# A nanobody on the helical face of DivIVA

The nanobody in this series covered a mostly helical surface of the cell division protein DivIVA, where glutamates lay among aromatic, aliphatic and basic side chains, next to a short strand and loop. All structures and shifts in binding were computed from models of the interface, not measured.

Target sequence: MSKKYFTVAEANQLLPMIREEIAALQQIRNEFRQKYLELTTYKKRHVQQAALDTQEEYIFKLESSMEFLEIQAKMHVNNIRNQGAQLKEIEPGLVDFPTIINGEEALLCWREGEEKITHYHGLYDGFAGRKKLE

Starting nanobody: EVQLVESGGGVVQPGGSLRLSCAASGFTFSSYSFSWVRQAPGKGPEWVSWIGIFSRLIFYADSVKGRFTISRDNSKNTLYLQMNSLRPEDTALYYCARDFNLPSPDSDDYSSQGTLVTVSS

The predicted pose of the binder on its target:
Amino acid sequence: MSKKYFTVAEANQLLPMIREEIAALQQIRNEFRQKYLELTTYKKRHVQQAALDTQEEYIFKLESSMEFLEIQAKMHVNNIRNQGAQLKEIEPGLVDFPTIINGEEALLCWREGEEKITHYHGLYDGFAGRKKLE
Amino acid sequence: EVQLVESGGGVVQPGGSLRLSCAASGFTFSSYSFSWVRQAPGKGPEWVSWIGIFSRLIFYADSVKGRFTISRDNSKNTLYLQMNSLRPEDTALYYCARDFNLPSPDSDDYSSQGTLVTVSS
């Protein structure tokens, strides 16, 4: 994927799509966590040498569904990355967009809940070091 | 420090077999899915195979399906690729890649240096 530098306008135009991808990722992660808790609870209760066929089928289905969630999540992450954006966190969503400010590389920074992009930071500064665009 | 180190590459005649290993350290191996990727000289990377965290779902590129088998051993923190019925077009640098982890979406880009597989008579 070739590197793209965004203007504020270009990055703002992607926010509706990015919000949808992040919402999907949050849903998938919640479902994955619930299934993981279900799996570990079940395995604790059924510590046995030879599992019954119904127990093996249940574990197989649960583990398979969790792996399918991984595949779905990767698709949504790739949708964001294929636009040239950098997904930093999914809850709350945090997305950086490569940009050039005053001739230097920087990252436009958007956090879930913000109506539009209003901040940026240096390549190594992170969210805590972000500055207003004006 | 995250590390992925491959071994098992070499020179083999067409029709032969090789088994690649990818030893992992510096992270919780069992929490990640993994891929094998190859890159032939002068070409871009080509995805070869993928295995999920529980080894329940496994996928292969059409070009290797039926000949290659991906597996993992969580007790040894090691990923494997068994390559059978090798062809000259399988000649490439093979490397393993740590894939997506739902709690940490940034972790899917780490990959190893690779091991060379040459298939020639």
């Amino acid at each position: 994927m070739s590197k793209k530098y965004f203007t504020v306008a270009e990055a703002n135009q992607l926010l509706p799509m990015i919000r949808e991808e992040i919402a999907a990722l949050q849903q998938i992660r919640n479902e994955f966590r619930q299934k993981y808790l279900e799996l570990t609870t079940y395995k604790k209760r059924h510590v046995q040498q030879a599992a019954l066929d119904t127990q093996e089928e249940y574990i197989f289905k649960l583990e398979s569904s969790m792996e399918f969630l991984e595949i779905q999540a990767k698709m949504h992450v790739n949708n964001i990355r294929n636009q040239g954006a950098q997904l930093k966190e999914i809850e709350p969503g945090l997305v950086d967009f490569p940009t050039i400010i005053n001739g230097e590389e920087a990252l436009l920074c958007w956090r879930e809940g913000e109506e539009k992009i209003t901040h940026y930071h240096g390549l190594y500064d992170g969210f805590a070091g972000r500055k207003k665009l004006e | 420090e995250v590390q992925l180190v491959e071994s098992g590459g070499g020179v083999v005649q067409p029709g032969g077999s090789l088994r690649l290993s990818c030893a992992a350290s510096g992270f919780t191996f069992s929490s990640y899915s993994f891929s094998w990727v190859r890159q032939a000289p002068g070409k871009g990377p080509e995805w070869v195979s993928w295995i999920g965290i529980f080894s329940r779902l496994i996928f292969y590129a059409d070009s290797v399906k039926g000949r290659f088998t991906i597996s993992r051993d969580n007790s040894k923190n090691t990923l494997y690729l068994q390559m059978n019925s090798l062809r000259p077009e399988d000649t490439a640098l093979y490397y393993c890649a740590r894939d997506f982890n739902l709690p940490s979406p940034d972790s899917d880009d780490y990959s190893s240096q690779g091991t060379l597989v040459t298939v020639s008579s």

Residues are numbered sequentially along each chain, not by an antibody scheme. Changes always refer to the binder.

## The acidic helix and its surroundings

The first variant combined R56Y+P105I. Binder R56 had formed a salt bridge with target E63 and lain against F60, S64 and E67, while binder P105 touched target I90. The pair was predicted to weaken binding greatly relative to the start. No reliable pose emerged, though losing the charge pair was one plausible cause.

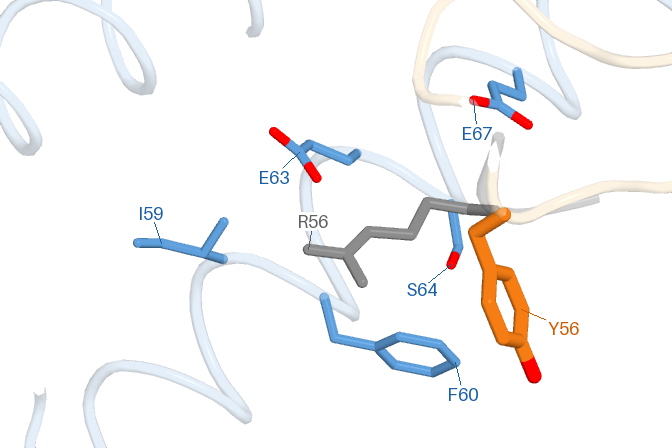
R56Y overlaid on the earlier pose near target F60, E63 and E67, with the old side chain gray, the new one orange and target residues blue. In every panel, a dashed line is a polar contact in that particular model; the text follows the consensus of the predictions, so the two can differ.

S107I replaced a serine that had no consistent contact with the target. The modelled interaction became much weaker. The nanobody could not be placed with confidence, leaving the loss unexplained.

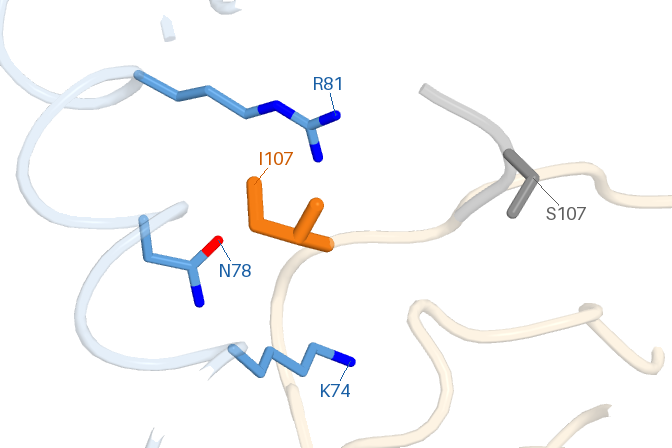
S107I overlaid on the earlier pose near target K74, N78 and R81.

S33R+G52H enlarged two residues that only grazed target E70 and, for the glycine, E67. Together they were predicted to destabilize the complex severely. The pose was uncertain, but two bulky side chains may have crowded the helix.

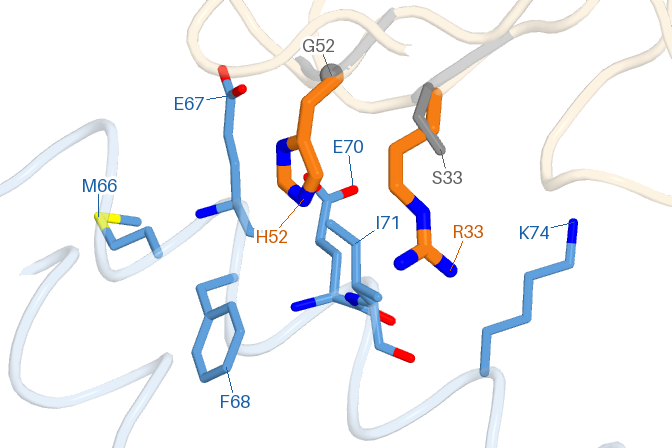
S33R+G52H overlaid on the earlier pose near target E67, E70 and I71.

## The helical face and adjoining strand

In L57N+P103L, again made from the start, the original leucine had rested on target E67 and F68, and the proline had brushed target R29. The modelled interaction grew much stronger, making this the best design so far. Binder N57 hydrogen-bonded to target S64 and E67, while binder L103 lay against target F32, R33 and Y36. Elsewhere, hydrogen bonds appeared to target E70, L87 and I90, and a salt bridge to R81 was lost. Either the polar contacts or the newly covered aromatic surface could have supplied the gain.

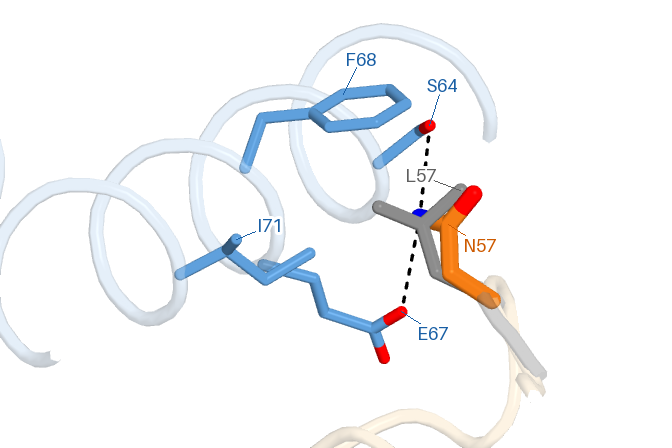
L57N beside target S64, E67 and F68.

On that background, R56E reversed the charge of the residue paired with target E63. Predicted binding weakened sharply. The glutamate still touched target F60 and E67 but put a negative charge near E63, suggesting that repulsion had replaced attraction.

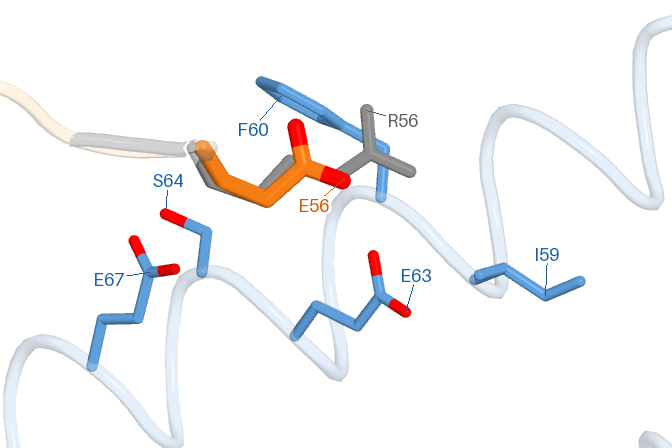
R56E beside target F60, E63 and E67.

S107I was then tried in the updated design, where the serine touched target L87 and I90 and hydrogen-bonded to the L87 backbone. This time it was predicted to strengthen binding, and it was carried forward. Isoleucine spread across target L87, K88, E89 and I90, which apparently outweighed the hydrogen bonds lost here and elsewhere. The opposite outcomes of one change suggested that its value depended on how the loop was already seated.

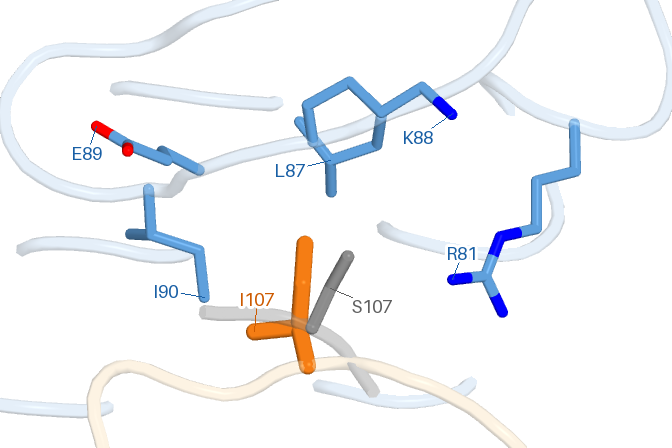
S107I beside target R81 and L87 through I90.

S33H put a ring where the serine barely reached target E70. The modelled interaction got weaker. Histidine both touched and hydrogen-bonded to E70, and other binder residues gained contacts with target K74, so the contacts did not explain the result.

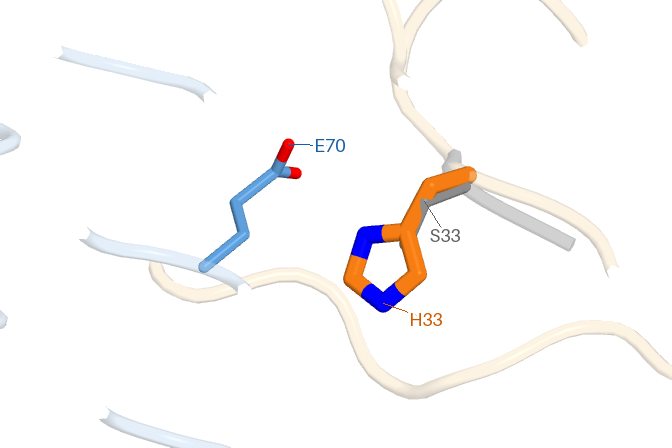
S33H beside target E70.

## The surface beneath the long binder loop

D99L+L102Y altered an aspartate salt-bridged to target K74 and a leucine nestled among target R29, F32, E70 and A73. The variant was predicted to destabilize the complex. Binder L99 scarcely reached the lysine, and Y102 retained only target F32 and A73. The missing charge pair, a poorer fit of the ring, or both may have been responsible.

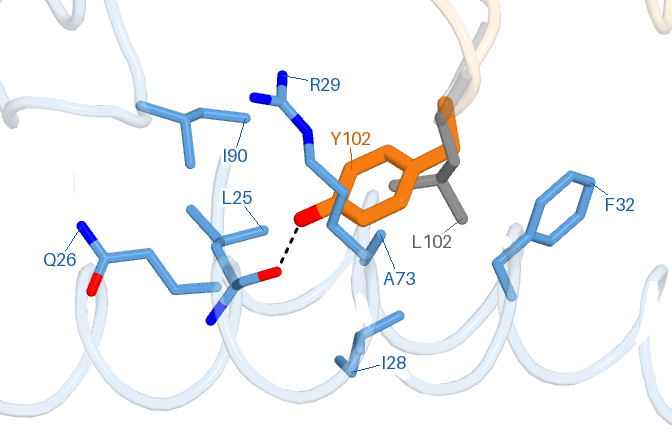
L102Y among target R29, F32 and A73.

F54G+I107A trimmed two hydrophobic residues: the phenylalanine had covered target L39, E63, M66 and E67, and the isoleucine target L87 through I90. Binding was predicted to be far weaker. No dependable pose was obtained, although removing nonpolar surface at two sites was a likely cause.

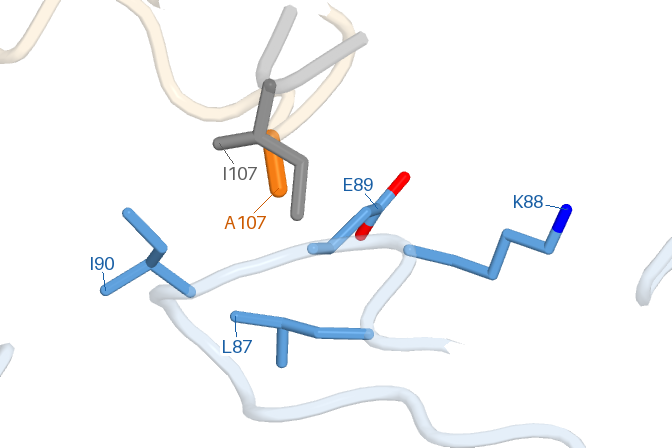
I107A beside target L87, K88, E89 and I90.

F100I+I107A paired the same trimming along the strand with replacement of a ring that lay on target A73 and V77. The modelled interaction was essentially unchanged, and neither change was kept. Binder I100 retained target V77, while A107 still touched target L87, K88 and I90 and formed a backbone hydrogen bond with K88. Alanine thus seemed tolerable here, perhaps helped by new contacts elsewhere with target E70.

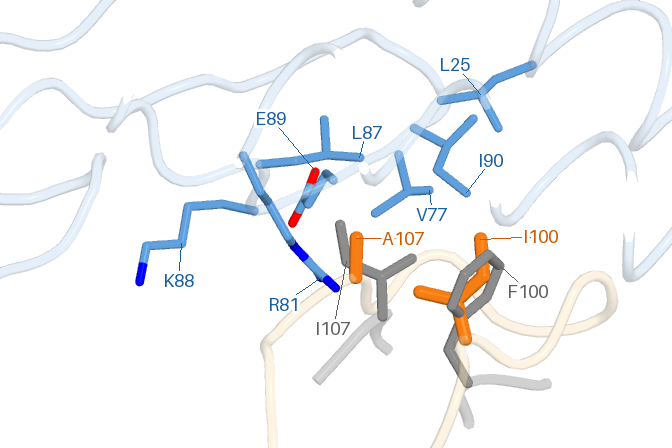
F100I+I107A near target V77, R81, L87 and I90.

S55T+I107S changed a serine that bonded to target E67 through a backbone hydrogen bond, along with the isoleucine covering the strand. This combination was predicted to weaken binding. Binder T55 preserved its bond, whereas S107 hydrogen-bonded to target L87 but no longer touched K88 or E89. Reduced coverage of the strand offered a reasonable explanation.

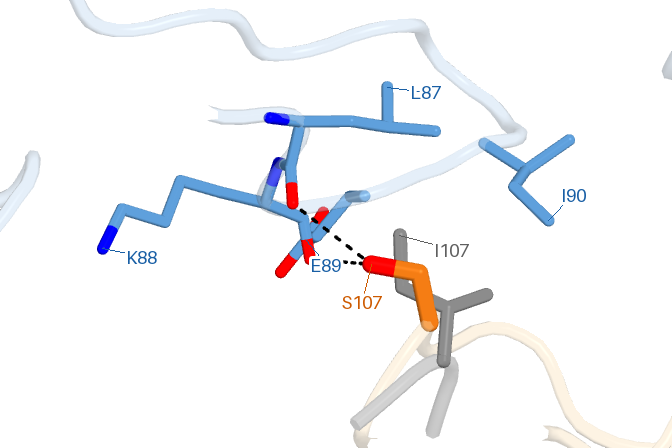
I107S beside target L87 through I90.

N57L+I107A replaced the asparagine bonded to target S64 and E67 and again shortened the isoleucine on the strand. Predicted stability stayed about level, so the best design so far stood. Leucine traded the side-chain hydrogen bonds for packing against target E67 and F68, and alanine again bonded to the backbone of target K88. The asparagine's bonds therefore appeared dispensable.

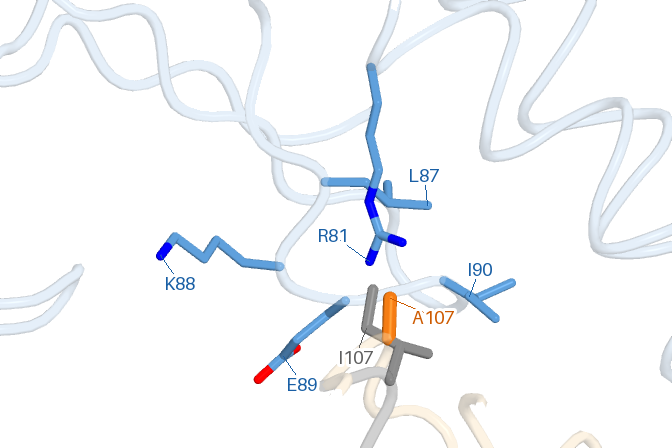
I107A near target L87, K88 and I90.

W50I+L102I exchanged a tryptophan resting on target I71 and the leucine among target R29, F32, E70 and A73. The modelled interaction weakened. Binder I50 only skimmed target K74, and I102 lost target E70 while making a backbone hydrogen bond with R29. Contacts with target S64, F68 and Y36 also disappeared, suggesting a wider loosening that could not be assigned to either change alone.

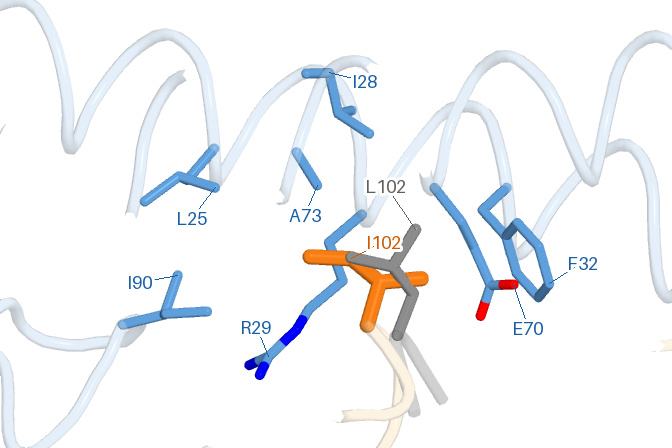
L102I among target R29, F32, E70 and A73.

## The binder loop over target E67

S55T alone added a methyl group to the residue sharing a backbone hydrogen bond with target E67. Predicted binding hardly moved, and serine was retained. The bond persisted, as expected of a main-chain contact. This pointed to I107S as the cause of the loss in S55T+I107S.

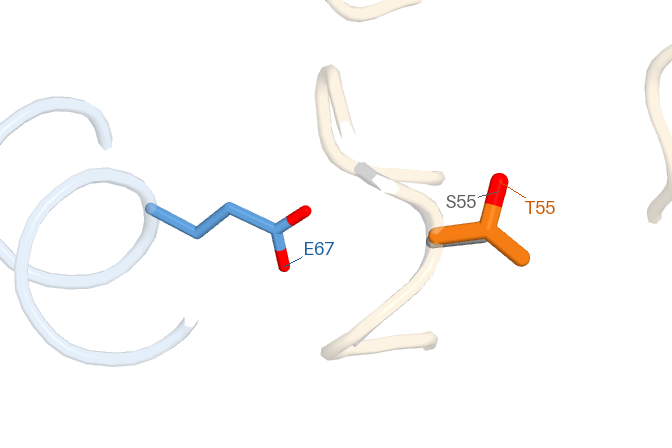
S55T beside target E67.

F54Y+N57L added a hydroxyl to the ring covering target L39, E63, M66 and E67, and removed the asparagine bonded to target S64 and E67. The pair was predicted to stabilize the complex and became the best design so far. Tyrosine kept the same partners, leucine lay on target E67 and F68, and binder W50 gained target E70 and K74. Those tryptophan contacts had also appeared with N57L+I107A, so the tyrosine may have made the difference, but it was never tested alone.

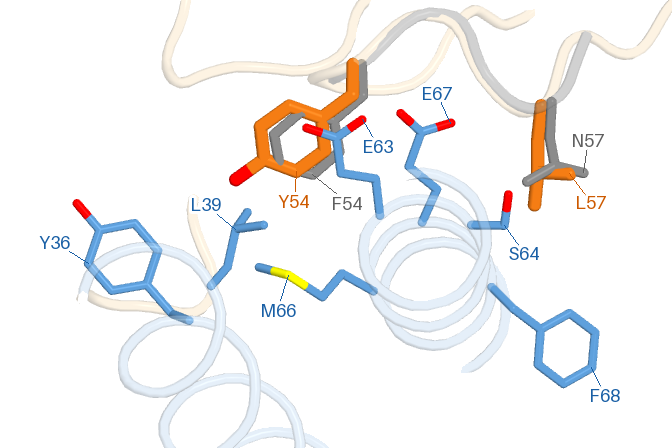
F54Y+N57L near target L39, M66, E67 and F68.

From there, I53S+Y54G shrank an isoleucine touching target E70 and removed the ring over target L39 and M66. The modelled interaction became weaker. Serine hydrogen-bonded to target E70, but glycine kept only a backbone bond with E67. The polar contacts probably could not repay the lost packing.

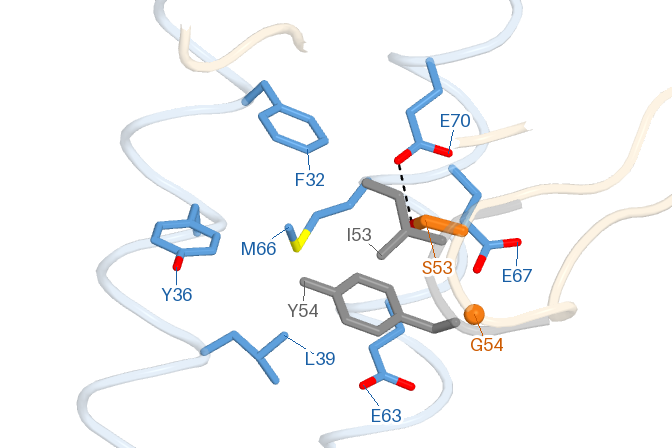
I53S+Y54G near target L39, M66, E67 and E70.

L57K+S104N changed the leucine on target E67 and F68 and a serine with a backbone hydrogen bond to target R29. Binding was predicted to remain much the same, and the variant was not adopted. Lysine lay along target S64, E67 and F68, its methylene groups perhaps standing in for leucine, while asparagine preserved the backbone bond.

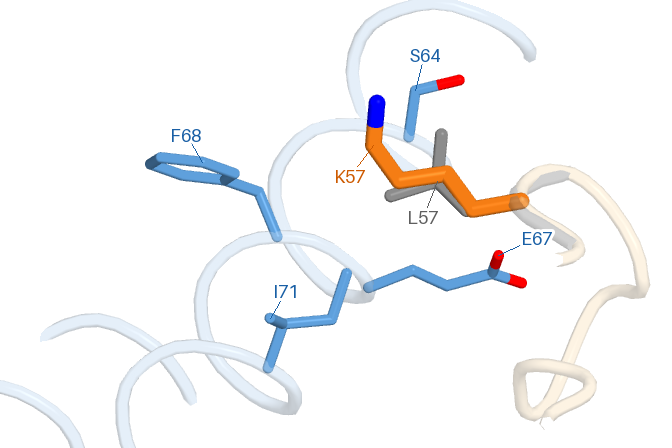
L57K beside target S64, E67 and F68.

## The interface as a whole

The best design overall carried F54Y+P103L+S107I, with position 57 back at its original leucine. It was predicted to bind far more strongly than the start, through a confidently modelled interface.

Final nanobody: EVQLVESGGGVVQPGGSLRLSCAASGFTFSSYSFSWVRQAPGKGPEWVSWIGIYSRLIFYADSVKGRFTISRDNSKNTLYLQMNSLRPEDTALYYCARDFNLLSPDIDDYSSQGTLVTVSS

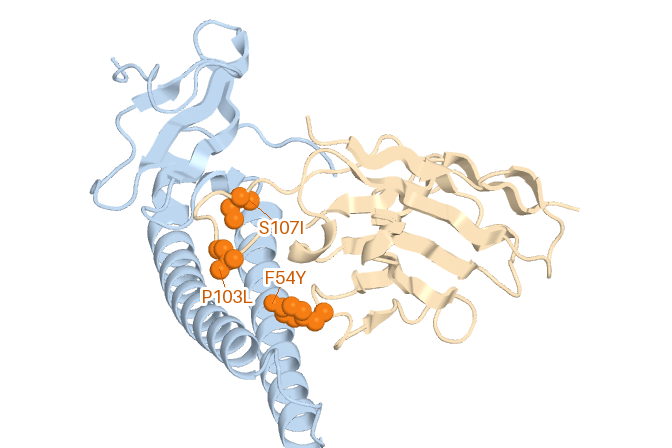
The final complex, with the target pale blue, the binder pale orange and the side chains changed by F54Y+P103L+S107I as orange spheres.

Along the acidic helix, the predictions favored a positive side chain at binder position 56 facing target E63, an aromatic ring at 54 over target L39 and M66, and backbone hydrogen bonds from that loop to target E67. In the long loop, they favored leucine at 103 against target F32 and Y36 and, with that loop seated, a nonpolar residue at 107 along the strand. Paired changes also supported keeping binder W50, L102 and the D99 salt bridge to target K74, while positions 55, 57, 100 and 104 appeared more tolerant.

The models argued against a negative charge at binder position 56, bulky residues at 33, serine in place of the seated isoleucine at 107, and stripping the side chains at 53 and 54. Extra hydrogen bonds alone were a poor guide to predicted binding, which more often followed matched charges and well-covered nonpolar surface.